Client: The target is thioredoxin from Chloroflexota: MSEVNYVTKDKFKEDVLEAGTPILIDFTADWCGPCKMMAPVLAELAKEWEGKIKILKLDVDENKEIAARYGVMSIPTLMLFVNGEVAERLTGYKPKKKLIKKFREYIN

The starting minibinder is: SREERFFRRLRRVLAEPLGNSPKEVRFRLDMFRIMVREGQMTLRQIKDYIGREVYAYRGGNDDFDIDEALFGDLDDDDR

This is the structural model for those sequences.
Amino acid sequence: MSEVNYVTKDKFKEDVLEAGTPILIDFTADWCGPCKMMAPVLAELAKEWEGKIKILKLDVDENKEIAARYGVMSIPTLMLFVNGEVAERLTGYKPKKKLIKKFREYIN
Amino acid sequence: SREERFFRRLRRVLAEPLGNSPKEVRFRLDMFRIMVREGQMTLRQIKDYIGREVYAYRGGNDDFDIDEALFGDLDDDDR
């Protein structure tokens, strides 16, 4: 059961670009096996990073324009938005330890 | 139709050397087509990106010629 909410096209500006905290977007799709493998890791991190980094999912099949605008060429892709701008990106499955290392400076 | 040929060849590279599933191939082709249409990427930039992915997927083996696969002579492709 996922604890990470989806962002939609209609809410992207409000929930991501205008957010007051860093937003980590998981670009994903139902057919993506590696995305499914990473989902429970992201759910754990969402709890651990509460108040520091908020994690949201974006369905690329329903949001092709947003995915293309941000240059998403494969999934899973993780993208950290800080003050409306992309600060970090990571493509492909990564284990929890690598995700923690990648985003550590944003949780302090 | 150079662009059409490029994407036809790209579809094959995504499927065979990279092992992308049919839905993943369709998604990636859709993304690259949008990005080319909107001026975000050129065909050569796509080739460079995919070439690096193939190289990594093959464990650093440099025996796959991405330039030939995507831009090669039509006579070679007709075999």

Consultant: All structures and binding effects here come from assessing computer-modelled interfaces, not from measurement.

Client: Does E24R+R28S+Q40P give the target a stronger partner than the starting design?

Consultant: No, a far weaker one is predicted, with no reliable pose. In the parent, binder E24 touches target W31, while R28 and Q40 hydrogen-bond to the backbone of target M73 and A68. Losing those bonds may contribute.

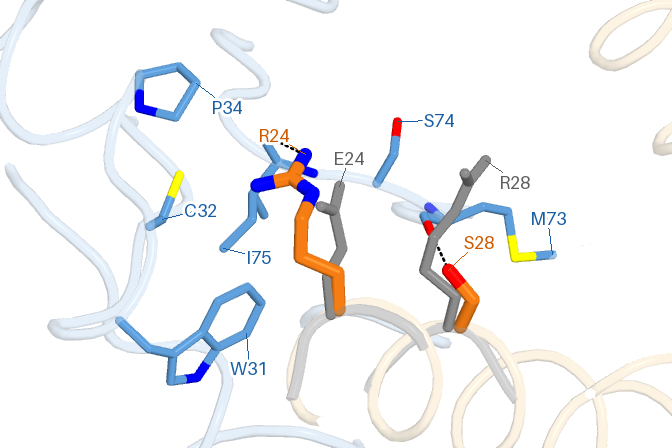
E24R and R28S near target W31 and M73, with old side chains gray, new ones orange and target residues blue. The close-ups each come from a single predicted structure, whose polar contacts are dashed; the description keeps to bonds found in a majority of the models.

Client: Does binding survive K23Y+F27I intact?

Consultant: No, predicted binding collapses, leaving the placement uncertain. Both positions, on binder helix 2, normally touch target W31, and F27 also reaches V60, S74 and I75. Isoleucine may not replace that broad ring.

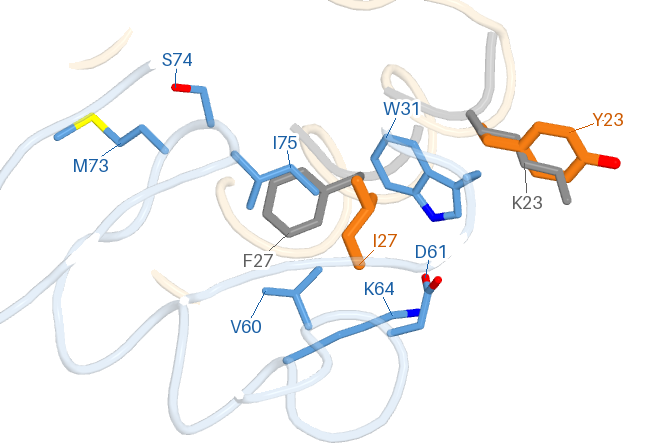
K23Y and F27I near target W31, V60 and I75.

Client: What's the effect of D30R+F32Y?

Consultant: Negative, strongly so, and the prediction finds no convincing arrangement. Arginine would put positive charge near target K64, and tyrosine adds a hydroxyl where F32 meets target M73. Either could be unfavorable.

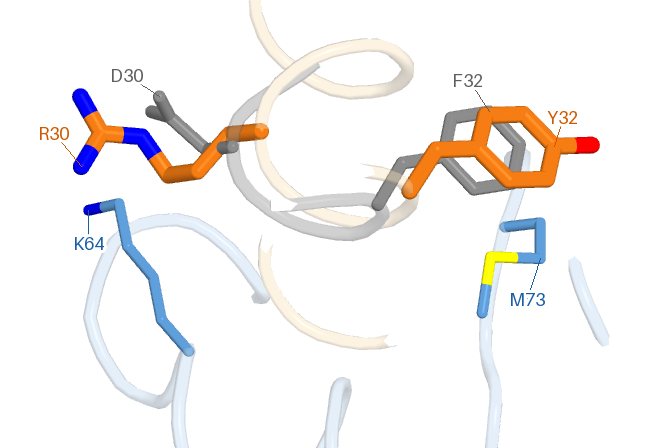
D30R and F32Y near target K64 and M73.

Client: I'm considering ordering F27Q+M31F. Does it bind better or worse than the parent?

Consultant: Much worse in the model, with no dependable pose. Position 27 loses its aromatic ring, while a rigid one might crowd target K64, A67 and A68, where flexible binder M31 rests.

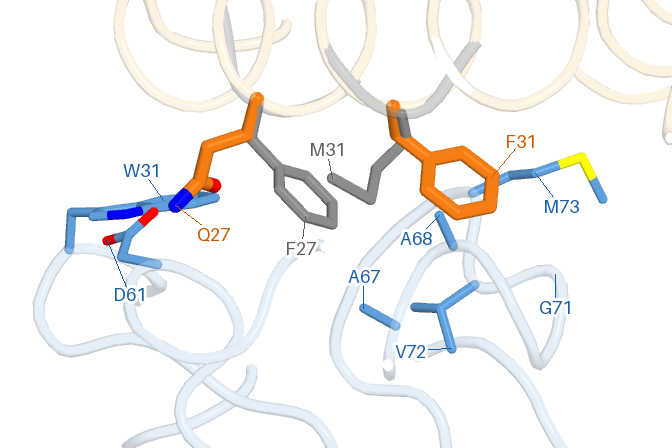
F27Q and M31F laid onto the parent's pose, near target W31, A67 and A68.

Client: Assume K23L+R28A+D30E is introduced. Is binding predicted to drop?

Consultant: Yes, it is. L23 still touches target W31, but A28 loses arginine's hydrogen bond to target M73, a plausible cost. Binder F27 and M31 gain contact with M73, while E24 and M41 lose their contacts.

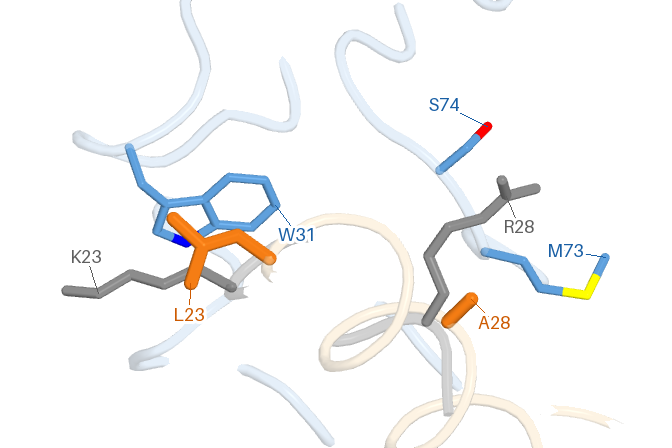
K23L and R28A near target W31 and M73.

Client: Is E24R+M31T+I34F tolerated without loss of affinity?

Consultant: No, predicted affinity falls. R24 adds a hydrogen bond to target I75's backbone and F34 reaches target E65, while T31 keeps only A68 of methionine's partners. New contacts don't guarantee a gain.

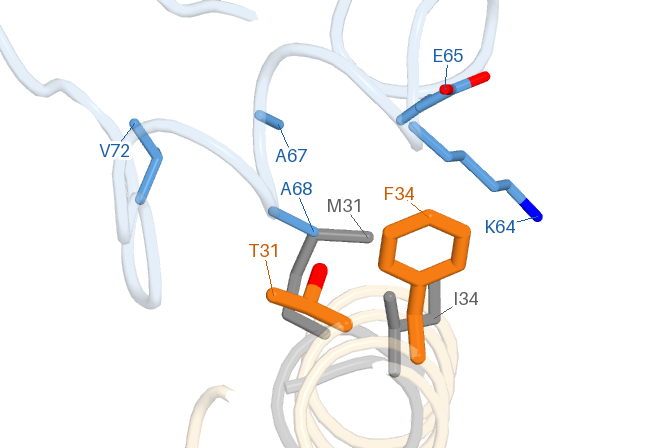
M31T and I34F near target E65, A67 and A68.

Client: Does P17T+F27W+D67R give the target a stronger partner?

Consultant: Yes, a stronger one is predicted, and this mutant becomes the parent. W27 keeps phenylalanine's contacts, adds target K64, V72 and M73, and hydrogen-bonds to V60's backbone, as its ring NH allows. Binder Y49 gains a hydrogen bond to target S74. T17 and R67 make no lasting contact, so W27 is the tempting explanation, but it isn't isolated.

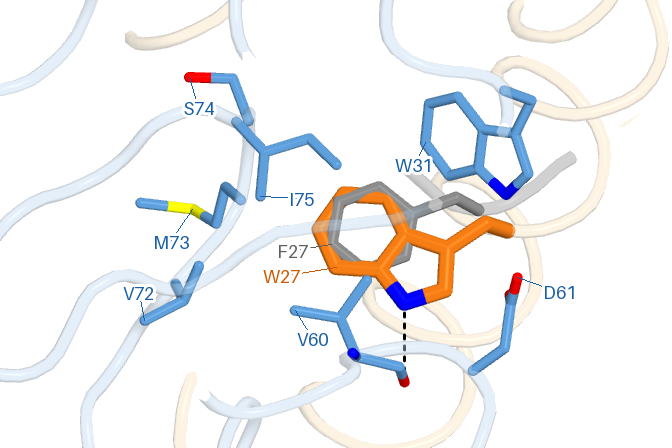
F27W among target W31, V60, V72 and M73.

Client: Does binding survive M31V+Q40K intact?

Consultant: Yes, and it's predicted to improve, so both mutations carry forward. V31 touches only target A68, loop residue K40 gives up glutamine's backbone hydrogen bond, and binder M35 leaves target G71. These losses don't explain the gain, though compact valine might suit the space beside W27.

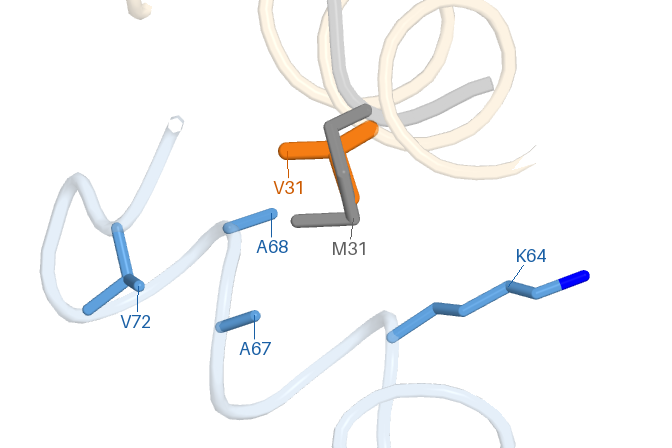
M31V near target K64, A67 and A68.

Client: What's the effect of I34T+K40R?

Consultant: Negative, with a large predicted loss. R40 hydrogen-bonds to the backbone of target A68 and R69, but smaller, polar T34 loses target K64. Binder D30, V31 and M35 also lose packing, suggesting that the helix sits less snugly.

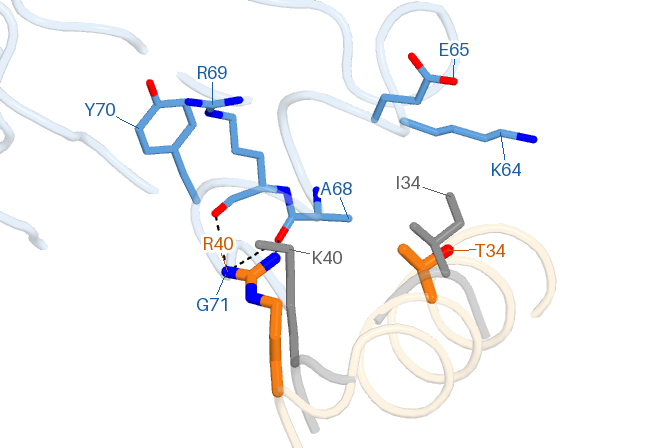
I34T and K40R near target K64, A68 and R69.

Client: If I order K23L+V31L, should I expect better or worse binding?

Consultant: Worse, by the prediction. L23 keeps target W31, and L31 adds target A67 and M73. However, W27 loses target V72 and I75, and the parent's salt bridge from D30 to target K64 disappears. Leucine at 31 may displace its neighbors.

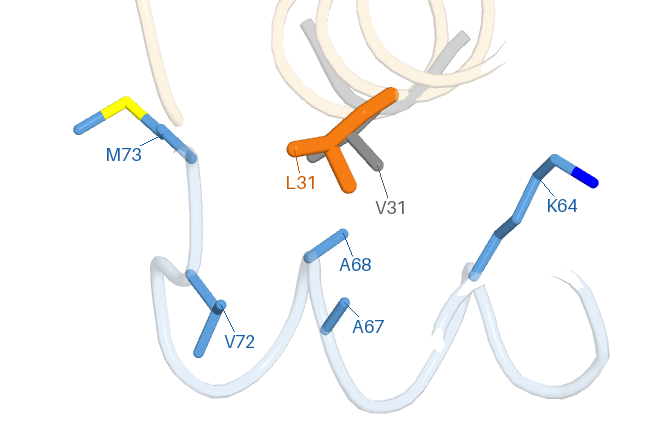
V31L near target A67, A68 and M73.

Client: Suppose D30N+V31I+I34L goes in. Does predicted binding drop?

Consultant: Yes, it drops. Neutral N30 touches target K64 but cannot form the salt bridge, one possible cause. I31 shifts from target A68 to K64, and L34 trades K64 for E65.

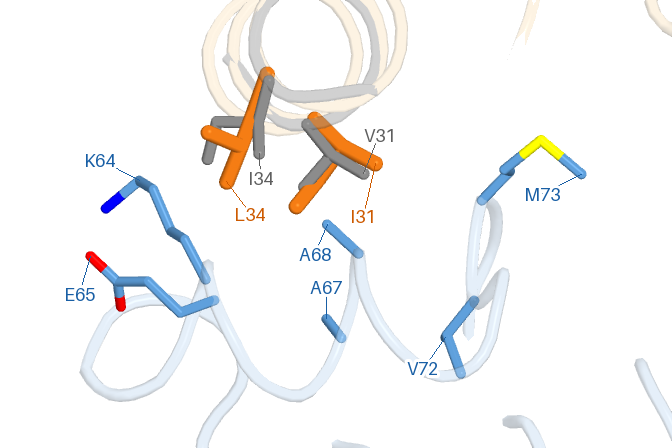
V31I and I34L near target K64, E65 and A68.

Client: Is V31E+I34D+M35I tolerated?

Consultant: No, predicted affinity plunges and no clear pose emerges. All three parent residues pack against target A68. Burying two carboxylates beside its methyl group would probably be costly.

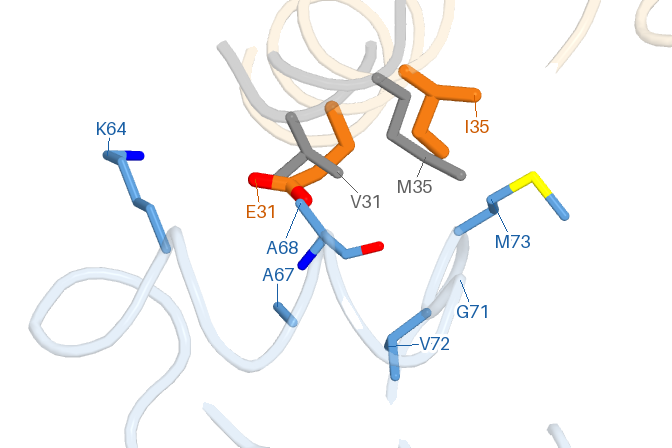
V31E and M35I near target A68 and M73.

Client: Does W27F+V36F make a stronger partner than the parent?

Consultant: No, a roughly equivalent one is predicted, so the parent stays. F27 loses the hydrogen bond and some contacts, but keeps target W31, V60, S74 and I75 and adds A67. F36 makes no persistent contact. Either ring seems to serve here, which cautions against crediting tryptophan alone earlier.

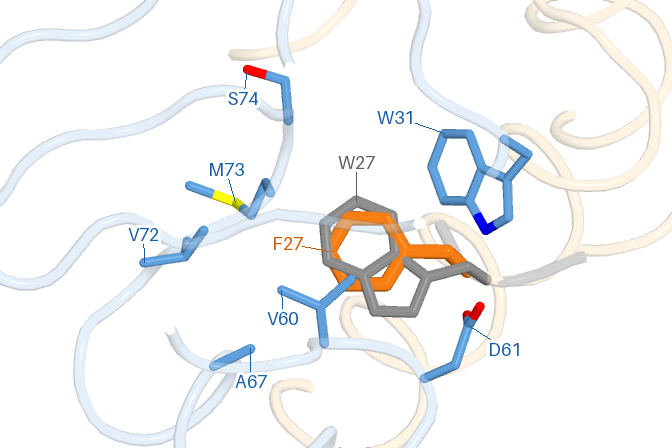
W27F near target W31, V60 and A67.

Client: Does binding come through E24D+Y49N intact?

Consultant: No, modelled binding weakens. D24 still touches target W31. On helix 3, N49 keeps target M73 but loses tyrosine's hydrogen bond to S74, perhaps because it's too short.

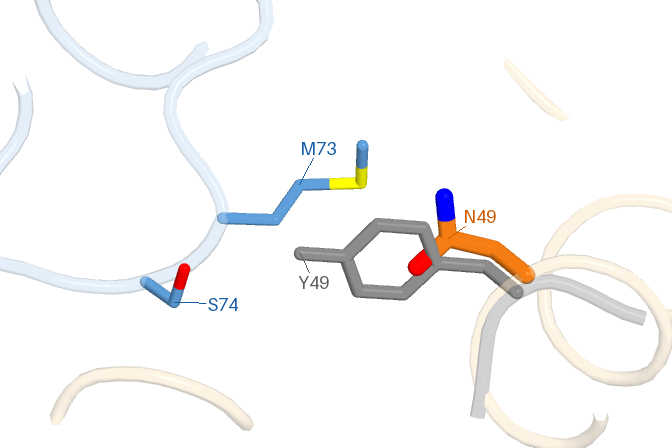
Y49N near target M73 and S74.

Client: A verdict on the effect of R28Q+I34S?

Consultant: Negative, severely, with no trustworthy predicted pose. Glutamine shortens the side chain that bonds to target M73, and serine removes nonpolar bulk against target K64 and A68. Their shares can't be separated.

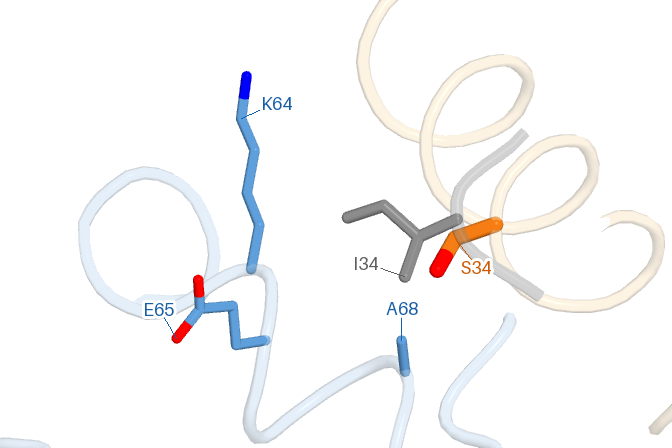
I34S near target K64 and A68.

Client: I'm weighing an order of D30E+F32K. Better or worse than the parent?

Consultant: Far worse, as computed. E30 keeps the charge but loses the salt bridge to target K64. K32 replaces aromatic packing on target M73 with a backbone hydrogen bond, possibly a poor trade beside a greasy side chain.

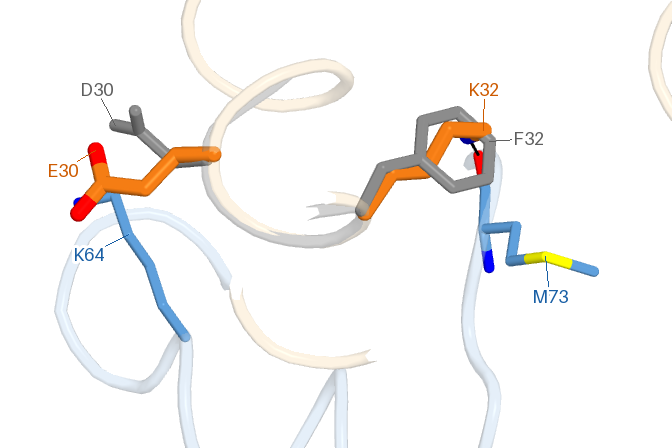
D30E and F32K near target K64 and M73.

Client: Assuming E24W+R28N, is binding predicted to drop?

Consultant: Yes, a drop is predicted. W24 extends from target W31 to S74 and I75, and N28 preserves the hydrogen bond to M73's backbone. The contacts don't account for the loss.

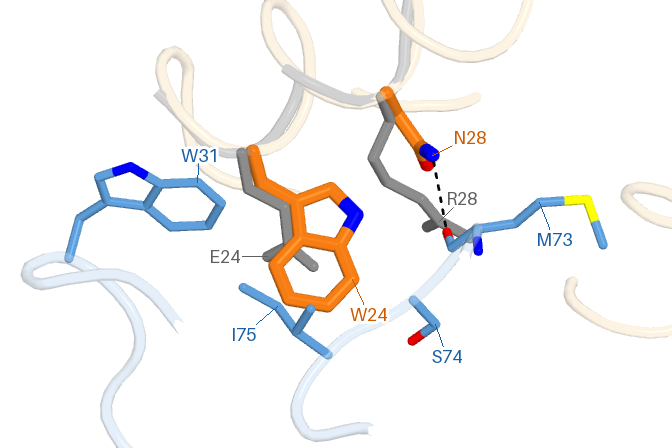
E24W and R28N near target W31, M73 and I75.

Client: Which design comes out best?

Consultant: The one carrying P17T+F27W+M31V+Q40K+D67R, with a confidently modelled interface and far better predicted binding than the start: SREERFFRRLRRVLAETLGNSPKEVRWRLDVFRIMVREGKMTLRQIKDYIGREVYAYRGGNDDFDIREALFGDLDDDDR

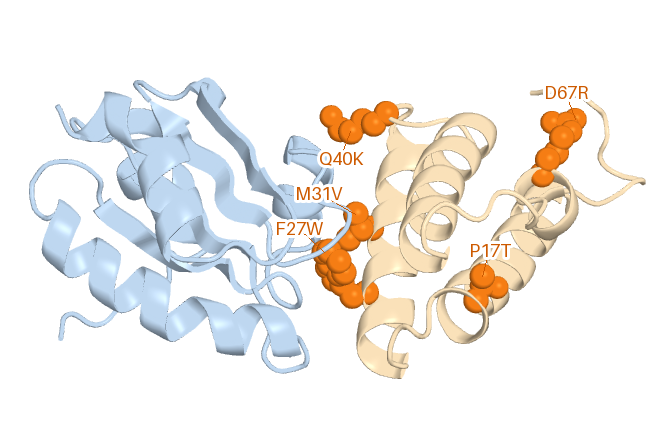
The final complex, with the target pale blue, the binder pale orange and the changed side chains as orange spheres.

Client: What does this target want from a binder?

Consultant: The predictions favor a helix carrying an aromatic residue, tryptophan or phenylalanine, at position 27, against target W31, V60, S74 and I75, with binder K23 and E24 also touching W31. Around target A68, they favor compact valine at binder position 31 and nonpolar I34 and M35. Target M73 is covered by binder F32, M35, M41 and Y49. The favored polar links run from binder R28 to M73's backbone, D30 to K64, and Y49 to S74.

They disfavor a nonaromatic residue at 27, polar or charged replacements at 31, 32 and 34, and replacing R28 or D30, even conservatively. Every mutant combines mutations, so these preferences are inferences, and extra contacts alone are a poor guide to predicted binding.